# Mutating an antibody Fv against a bacterial inositol-phosphate phosphatase

Target, inositol-phosphate phosphatase: MDQALVAASLPAFLPRGSAEIARLIEVIHASQAMRRLGSAALNLCYLAQGRLDAYWATSVKIWDIAAGMLIVRESGGMMTSLSGEAVDFNHPRFAAAATPELHRELLEVLLRIPE

Starting heavy chain (HC) and light chain (LC), each numbered sequentially: VH: QVQLPESGPRLVKPSETLSLTCSVSGESVSSRSSYWTWIRQHPGKGLEWIGNIFSSGITHYSPSLKTRLTISIDTSKNQFYLRLNSATAADTAVYYCARVLIRFSDDPYKLIREIVWGQGTTVTVSS VL: DIVMTQSPLSLPVTPGEPASISCRSSQSLLRNEGLNWLDWYLQKPGQSPQLLIYLASNRASGVPDRFSGSGSGTYFTLKISRVEAEDVGVYYCMQSLKMPATFGQGTKVEIK

A model of the two together, with the target as the first chain:
């Protein structure tokens, strides 16, 4: 995790003191660097290519993630819901990483912050 | 094995600051996998969460105590602290520190919660 | 704040018989459409609380299999299949879904 380049797709408006801001701060503290990149589809492609190490999203469109999920899994990565379960396409909130170990570490950082 | 003995004055006068120390052994307070918590138990009553602090320095405080409450970490001493200003008799309680861990197991891939409590220290607020 | 309500508040038991404690939350404890963020703790006489059940249904390490947790959303149950003398104390449910974390009032389990 401390060597990881991490991206996030978050809502445009994040109130000061929100749980999503707290999670962002925890990831900044735990990682090497964070990036703000374009769409979820682009981020998942970069993840599969090894240009990103981990990525989580709480504000994305369902059509942005279907192809990316397959590409991440084909590259040996892991992608789940924010609880570590299957992605729910009715509520497309997820965490993805280049390896299962990085995926675990990302989720552990995100989940210790309550809602 | 994580251990978390609490220490500090057992008697605090009204209007003074209640200050407690949790001395952590078996794990660094700067560990990213854990967060550090204070909980209290009033005489003959149930448990009340006070607040927590993360390795990043982010704190969460009980709304009823927020205006009087400070939780902090000292990584060089491997300790974290509770300060509760303007103490009243209603602050008389047993105070516990605790370590909360959230991790995934490898097989099966499953979320695990662990919590370790200190032994508790009694603080009385009276004149 | 999420209010946690336990029932009963006092539970006299006979060793060898089953016991059941309920916990109701004022809001759903289901997080990310997956896991319920509810724990059960036991505080034995003169001791600190200890974790029994986490995430509604998972036994903590070293907890005997006579303890089980169930429920989802707003209603949760702790069951002891056969009570033993060492099981006396005060049982608490706690939610950690939202800040502030909140406990139930406690259920005092005593031998009759």
């Amino acid at each position: 995790m401390d060597q990881a380049l991490v991206a996030a797709s978050l809502p445009a408006f994040l109130p000061r003191g929100s749980a999503e801001i707290a999670r962002l701060i925890e990831v900044i503290h735990a990682s090497q660097a964070m990036r703000r990149l374009g769409s979820a589809a682009l981020n998942l492609c970069y993840l599969a290519q090894g240009r990103l190490d981990a990525y989580w999203a709480t504000s994305v469109k369902i059509w942005d993630i279907a192809a990316g999920m397959l590409i991440v899994r084909e590259s040996g990565g892991m992608m789940t819901s924010l609880s570590g379960e299957a992605v729910d396409f009715n509520h497309p909130r997820f965490a993805a990483a280049a390896t299962p170990e990085l995926h675990r570490e990302l989720l552990e950082v995100l989940l210790r912050i309550p809602e | 094995q994580v251990q978390l003995p609490e220490s500090g004055p057992r008697l605090v006068k009204p209007s003074e600051t209640l200050s407690l120390t949790c001395s952590v052994s078996g794990e660094s307070v700067s560990s990213r996998s854990s967060y550090w918590t204070w909980i209290r138990q009033h005489p003959g009553k149930g448990l009340e969460w006070i607040g927590n602090i993360f390795s990043s320095g982010i704190t969460h405080y009980s709304p009823s105590l927020k205006t009087r409450l400070t939780i902090s970490i000292d990584t060089s001493k491997n300790q974290f602290y509770l300060r509760l200003n303007s103490a009243t008799a209603a602050d008389t309680a047993v105070y516990y520190c605790a370590r909360v861990l959230i991790r995934f197991s490898d097989d099966p891939y499953k979320l695990i919660r662990e919590i370790v409590w200190g032994q508790g220290t009694t603080v009385t607020v009276s004149s | 704040d999420i209010v946690m309500t336990q029932s009963p508040l006092s539970l006299p038991v006979t060793p060898g018989e089953p016991a059941s404690i309920s916990c109701r939350s004022s809001q759903s404890l289901l997080r990310n459409e997956g896991l319920n963020w509810l724990d059960w703790y036991l505080q034995k006489p003169g001791q600190s609380p200890q974790l029994l059940i986490y995430l509604a249904s998972n036994r903590a390490s070293g907890v005997p299999d006579r303890f089980s947790g169930s429920g989802s959303g707003t209603y949760f149950t702790l069951k002891i299949s056969r009570v033993e003398a060492e099981d006396v104390g005060v049982y608490y449910c706690m939610q950690s879904l939202k800040m502030p974390a909140t406990f139930g009032q406690g259920t005092k389990v005593e031998i009759k």

All structures and outcomes here are computed predictions, and none has been confirmed by experiment.

## 1. CDR-H3 and CDR-L1

Q: What is the predicted verdict on HC L111F with LC N32Y?

A: Strongly unfavourable, so the starting design remains the template. Originally, HC Leu111 rests against the target's own Leu111, and LC Asn32 hydrogen-bonds to target Arg93. The mutant cannot be placed reliably on the target. Either new ring might crowd the interface.

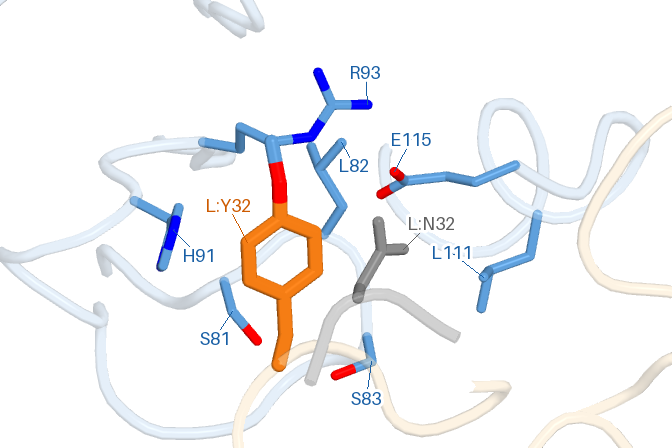
LC N32Y near target Arg93, Leu111 and Glu115, with the old side chain gray, the new one orange and target residues blue. Here and below, any dashes link polar atoms that lie close in one sampled model; the discussion ignores those that don't recur across predictions.

## 2. CDR-H2 and CDR-L3

Q: Which is predicted to bind more tightly, the template or HC I58T with LC L97K?

A: The mutant, which becomes the template. HC Ile58 lies against target Ile25, whereas threonine's hydroxyl hydrogen-bonds to target Glu26. LC Lys97 keeps leucine's backbone hydrogen bond with target Glu115 and adds a salt bridge to it. Both suit acidic partners, though their shares of the gain are unknown.

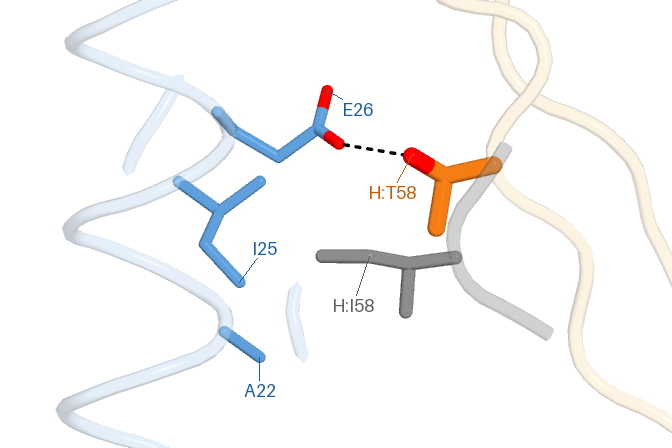
HC I58T beside target Ala22, Ile25 and Glu26.

## 3. CDR-L1

Q: Going by the predictions, would I regret ordering LC N32D?

A: No, modelled binding improves, and the mutation joins the template. Asparagine touches target Arg93, while the similarly sized aspartate forms salt bridges with both Arg23 and Arg93. Pairing with these arginines apparently outweighs any repulsion from nearby target Glu115, to which the backbone stays hydrogen-bonded.

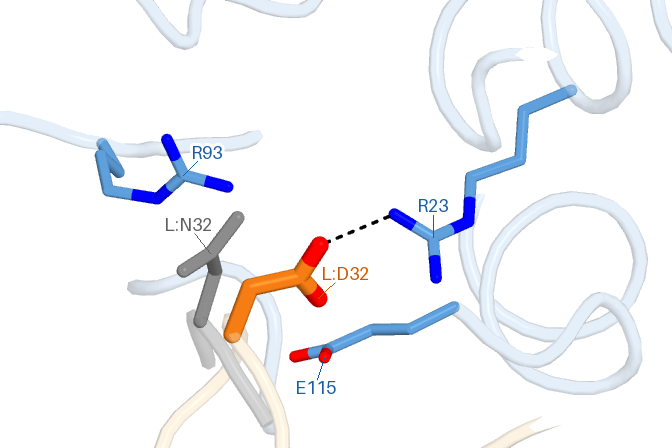
LC N32D among target Arg23, Arg93 and Glu115.

## 4. CDR-H3 and CDR-L1

Q: How do HC F104Y and LC D32I fare together?

A: Predicted binding drops sharply, and the template stands. HC Tyr104 keeps most of phenylalanine's contacts, including target Leu107 and Leu111, and hydrogen-bonds to the target's Ser83 backbone, but loses Gly84. LC Ile32 touches target Thr58 and Arg93 yet cannot make aspartate's salt bridges, a plausible part of the cost.

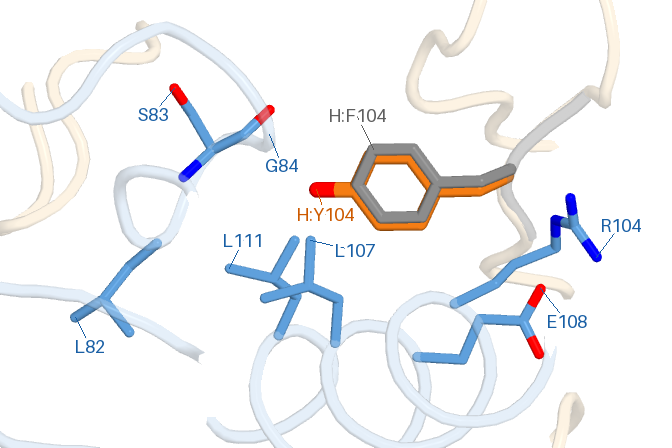
HC F104Y with target Ser83, Gly84, Leu107 and Leu111.

## 5. CDR-H2 and CDR-L3

Q: Does the template or the HC H60Y, LC A101F mutant bind more tightly?

A: Neither; their predictions look equivalent, so the template is kept. HC His60 sits against target Ile113, while tyrosine only grazes Ile113 and Ala22. LC Phe101 reaches target Pro114 where alanine has no lasting contact, but LC Met99 loses its backbone bond to target Glu115. These shifts may cancel.

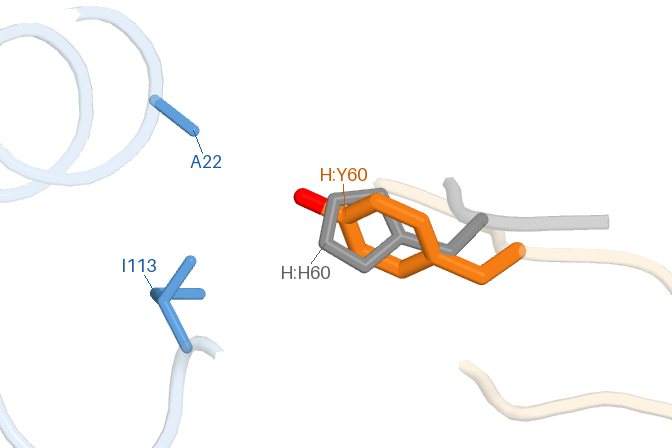
HC H60Y near target Ala22 and Ile113.

## 6. CDR-H3 and CDR-L3

Q: Would I regret ordering HC Y109F with LC M99V?

A: Not really; predicted binding is about unchanged, and so is the template. HC Phe109 gives up tyrosine's hydrogen bonds to target His103 and the Arg104 backbone, but its ring lies against Met78, Gly84 and His103. LC Val99 loses methionine's backbone bond to target Glu115. These bonds appear dispensable here.

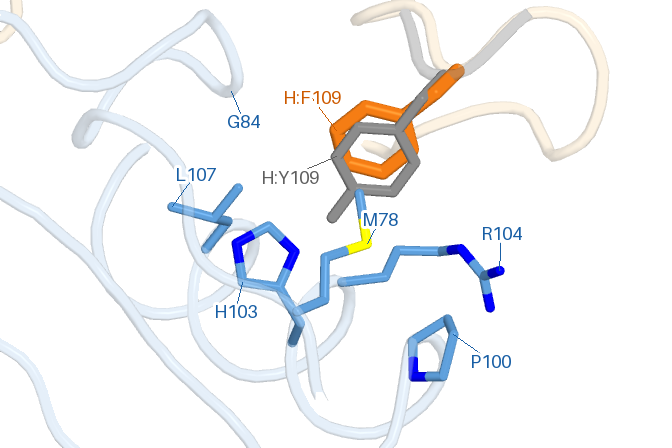
HC Y109F with target Met78, Gly84, His103 and Arg104.

## 7. CDR-H1, CDR-H2, CDR-L1 and CDR-L3

Q: What is the verdict on HC R32E and F54D with LC D32E and K98Y?

A: Very unfavourable in prediction, with no dependable bound structure, so none is kept. In the template, the HC Arg32 backbone bonds to target Arg112, HC Phe54 covers target Arg112 and Ile113, LC Asp32 pairs with target Arg23 and Arg93, and LC Lys98 skims target Pro114 and Glu115. Replacing the phenylalanine ring with a charge could be costly, but no mutation is isolated.

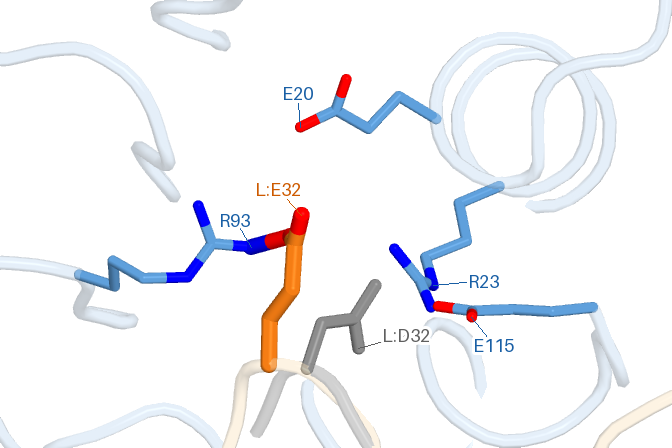
LC D32E near target Glu20, Arg23, Arg93 and Glu115.

## 8. CDR-L3

Q: Which is expected to bind more tightly, LC K97Q or the template?

A: The template, by a wide margin, and it stays. Glutamine retains the backbone bond with target Glu115 but loses lysine's side-chain contact and positive charge. LC Arg31 also loses its bond to the target's Leu111 backbone, and LC Asp32 its links to target Arg23 and Glu115. Lysine may therefore help hold the neighbouring loop in position.

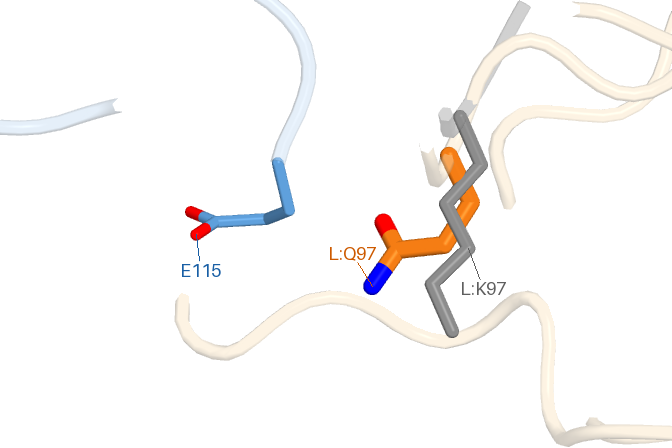
LC K97Q beside target Glu115.

## 9. CDR-H3

Q: Is HC L111A an order I would regret?

A: Not really; computed binding is about the same, and the template keeps leucine. Alanine only brushes target Leu111, which leucine rests against, and LC Met99 loses its backbone bond to target Glu115. The leucine seems to add little, perhaps because other binder residues also cover target Leu111.

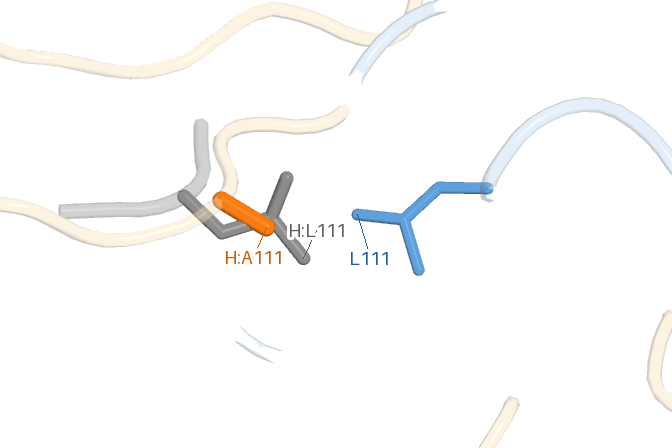
HC L111A facing target Leu111.

## 10. CDR-H3

Q: What verdict does HC F104Y earn alone?

A: Unfavourable; predicted binding goes down, and phenylalanine stays. Tyrosine still meets target Arg104, Leu107 and Leu111, but trades close packing with Ser83 and Gly84 for a hydrogen bond to the Ser83 backbone. The site may be too snug for a hydroxyl. The steeper fall in mutant 4 suggests that LC D32I does additional harm.

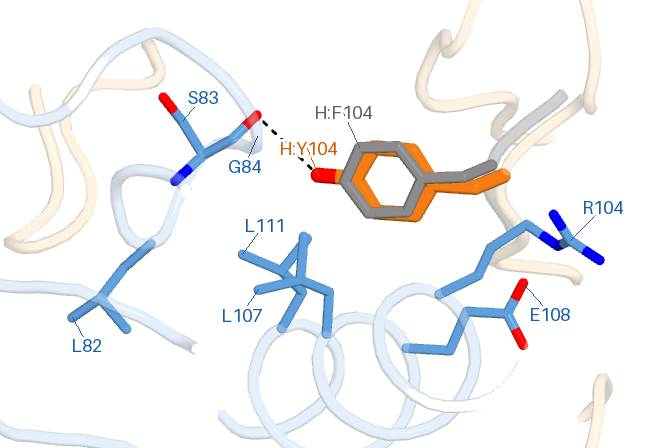
HC F104Y among target Ser83, Gly84, Arg104, Leu107 and Leu111.

## 11. CDR-H1 and CDR-L3

Q: Which binds more tightly, the template or HC R32L and S34Q with LC K98Q and M99L?

A: The template is predicted to, and is retained. HC Leu32 keeps the backbone bond to target Arg112 and adds contact with Ala30, while HC Gln34, like serine, hardly reaches Arg112. LC Gln98 sits closer to target Glu115 than lysine does, and LC Leu99 keeps its backbone bond there while gaining Pro114. These contacts do not explain the decline.

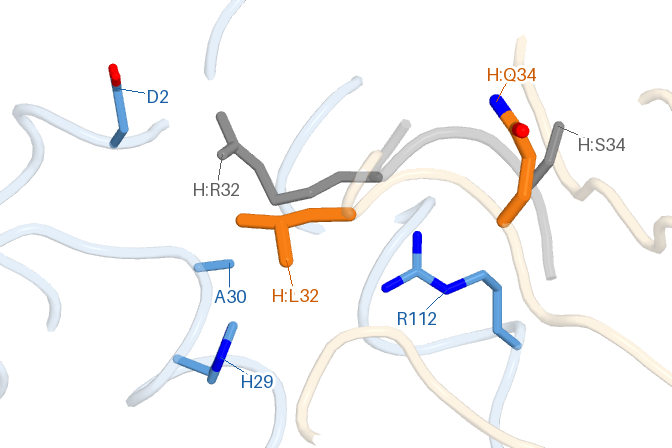
HC R32L and S34Q near target His29, Ala30 and Arg112.

## 12. All HC loops and CDR-L3

Q: Would I regret ordering HC Y35S, H60Y and Y109F with LC M99V?

A: No, predicted binding improves, and all four enter the template. HC Ser35 gives up tyrosine's contact with target Arg112, while HC Tyr60 extends histidine's contact with target Ile113 to Pro114. HC Phe109 again sheds hydrogen bonds while lying against target Met78, Gly84 and His103. LC Val99 exchanges a backbone bond with target Glu115 for contact with Pro114.

Better nonpolar cover of the proline may help. Only Y35S is new, but it is never tested alone, so the credit belongs to the combination.

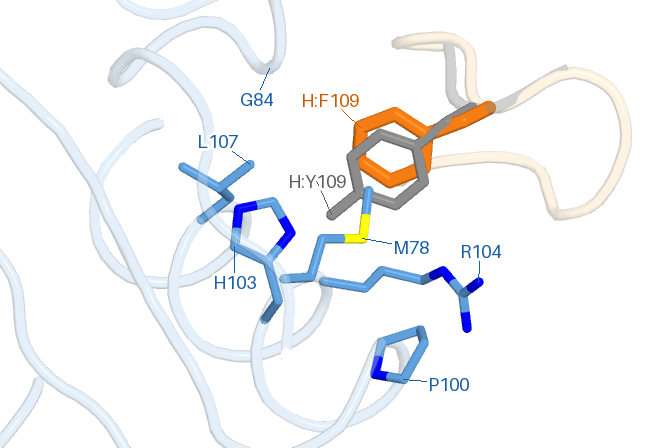
HC Y109F beside target Met78, Gly84 and His103.

## 13. CDR-L1

Q: What is the predicted verdict on LC R31E?

A: Strongly unfavourable, with no credible placement on the target, so arginine stays. Despite lying near the like-charged target Arg23, LC Arg31 hydrogen-bonds to the backbone of target Leu111 and Ile113 and touches Glu115. Glutamate cannot donate those bonds and would probably repel Glu115.

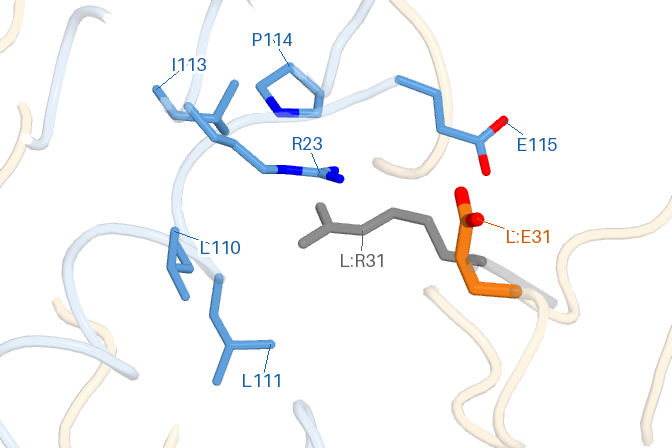
LC R31E laid onto the template's pose, near target Arg23, Leu111, Ile113 and Glu115.

## 14. CDR-H3

Q: Of HC F104D and the template, which is modelled to bind more tightly?

A: The template, by far, and it is kept; the mutant has no reliable bound arrangement. Phenylalanine nestles among target Gly84, Arg104, Leu107 and Leu111. Aspartate would likely leave this largely nonpolar site underfilled and put a negative charge near target Glu108.

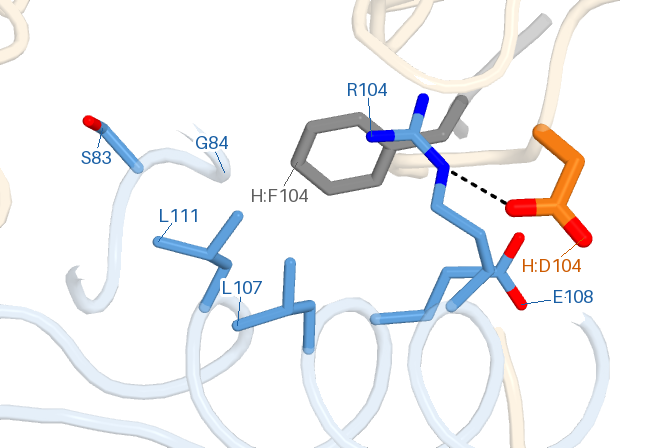
HC F104D with target Gly84, Arg104, Leu107, Glu108 and Leu111.

## 15. CDR-H1, CDR-L1 and CDR-L3

Q: Would I regret ordering HC R32G with LC D32S, S96R and K97Q?

A: Probably; predicted binding is far worse, the pose is uncertain, and the template stands. The mutations remove the charges that pair LC Asp32 with target Arg23 and Arg93, and LC Lys97 with target Glu115. They also strip the HC Arg32 side chain from beside target Ala30 and add bulk where LC Ser96 skims target Pro114. K97Q is damaging alone in mutant 8, so it may explain much of this.

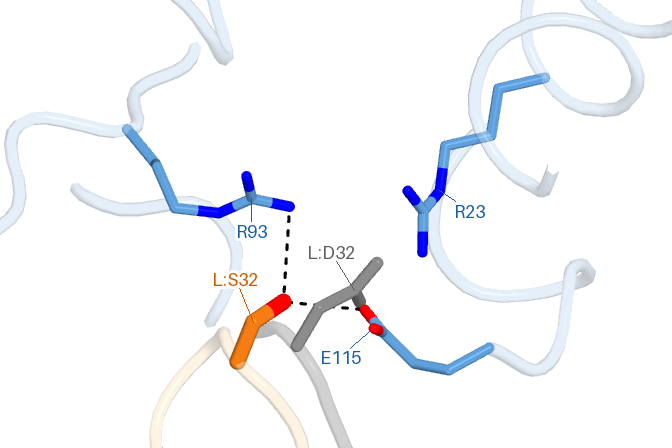
LC D32S near target Arg23, Arg93 and Glu115.

## 16. CDR-H3 and CDR-L1

Q: How do you judge HC L111P with LC R31M, D32L and E33D?

A: Very unfavourable by prediction, with no trustworthy complex, so the template is unchanged. Methionine and leucine cannot reproduce the side-chain hydrogen bonds of LC Arg31 or the salt bridges of LC Asp32. LC Glu33, which touches target Leu82 and Leu111, is shortened, and proline could distort the loop where HC Leu111 grazes target Ser83 and Leu111. Any of these might contribute.

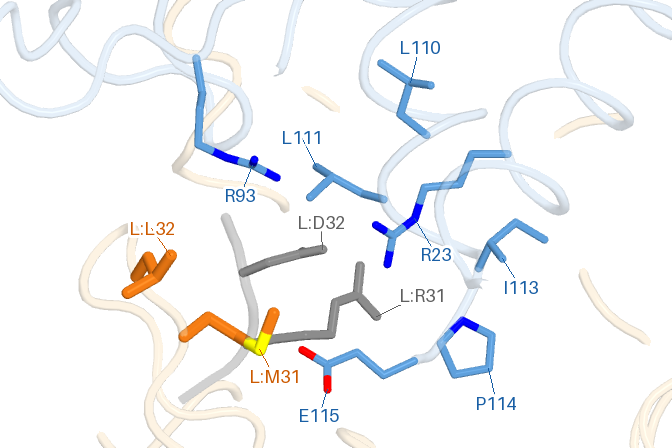
LC R31M and D32L laid onto the template's pose, near target Arg23, Arg93, Ile113 and Glu115.

## What the predictions favour

Mutant 12 is the best overall, with a confidently modelled interface and far better predicted binding than the start. It carries HC Y35S, I58T, H60Y and Y109F with LC N32D, L97K and M99V.

Final sequences: VH: QVQLPESGPRLVKPSETLSLTCSVSGESVSSRSSSWTWIRQHPGKGLEWIGNIFSSGTTYYSPSLKTRLTISIDTSKNQFYLRLNSATAADTAVYYCARVLIRFSDDPFKLIREIVWGQGTTVTVSS VL: DIVMTQSPLSLPVTPGEPASISCRSSQSLLRDEGLNWLDWYLQKPGQSPQLLIYLASNRASGVPDRFSGSGSGTYFTLKISRVEAEDVGVYYCMQSKKVPATFGQGTKVEIK

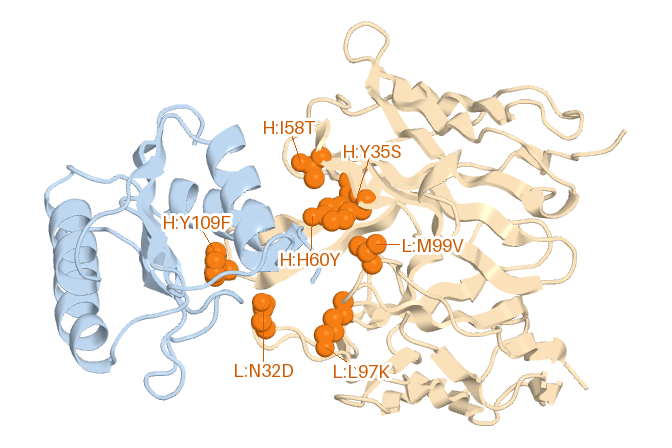
The whole final complex, with the target pale blue, the binder pale orange and side chains that differ from the start as orange spheres.

Around the target's C-terminal tail, the predictions favour precisely placed charges: LC Arg31 bonding to the Leu111 and Ile113 backbone, LC Asp32 between Arg23 and Arg93, and LC Lys97 beside Glu115. At the target patch formed by Gly84, Leu107 and Leu111, they favour an unadorned phenylalanine ring at HC 104.

Less directly supported are hydroxyls at HC Ser56 and Thr58 for target Glu26, HC Asp106 for target Arg104, and packing from HC Phe54, HC Tyr60 and LC Val99 along target Arg112 to Pro114. HC 109 appears to accept phenylalanine or tyrosine, and HC 111 tolerates alanine.

The predictions argue against reversing the charge at LC 31, neutralising LC 32 or LC 97, and putting a hydroxyl or a negative charge at HC 104, even where a new hydrogen bond is on offer.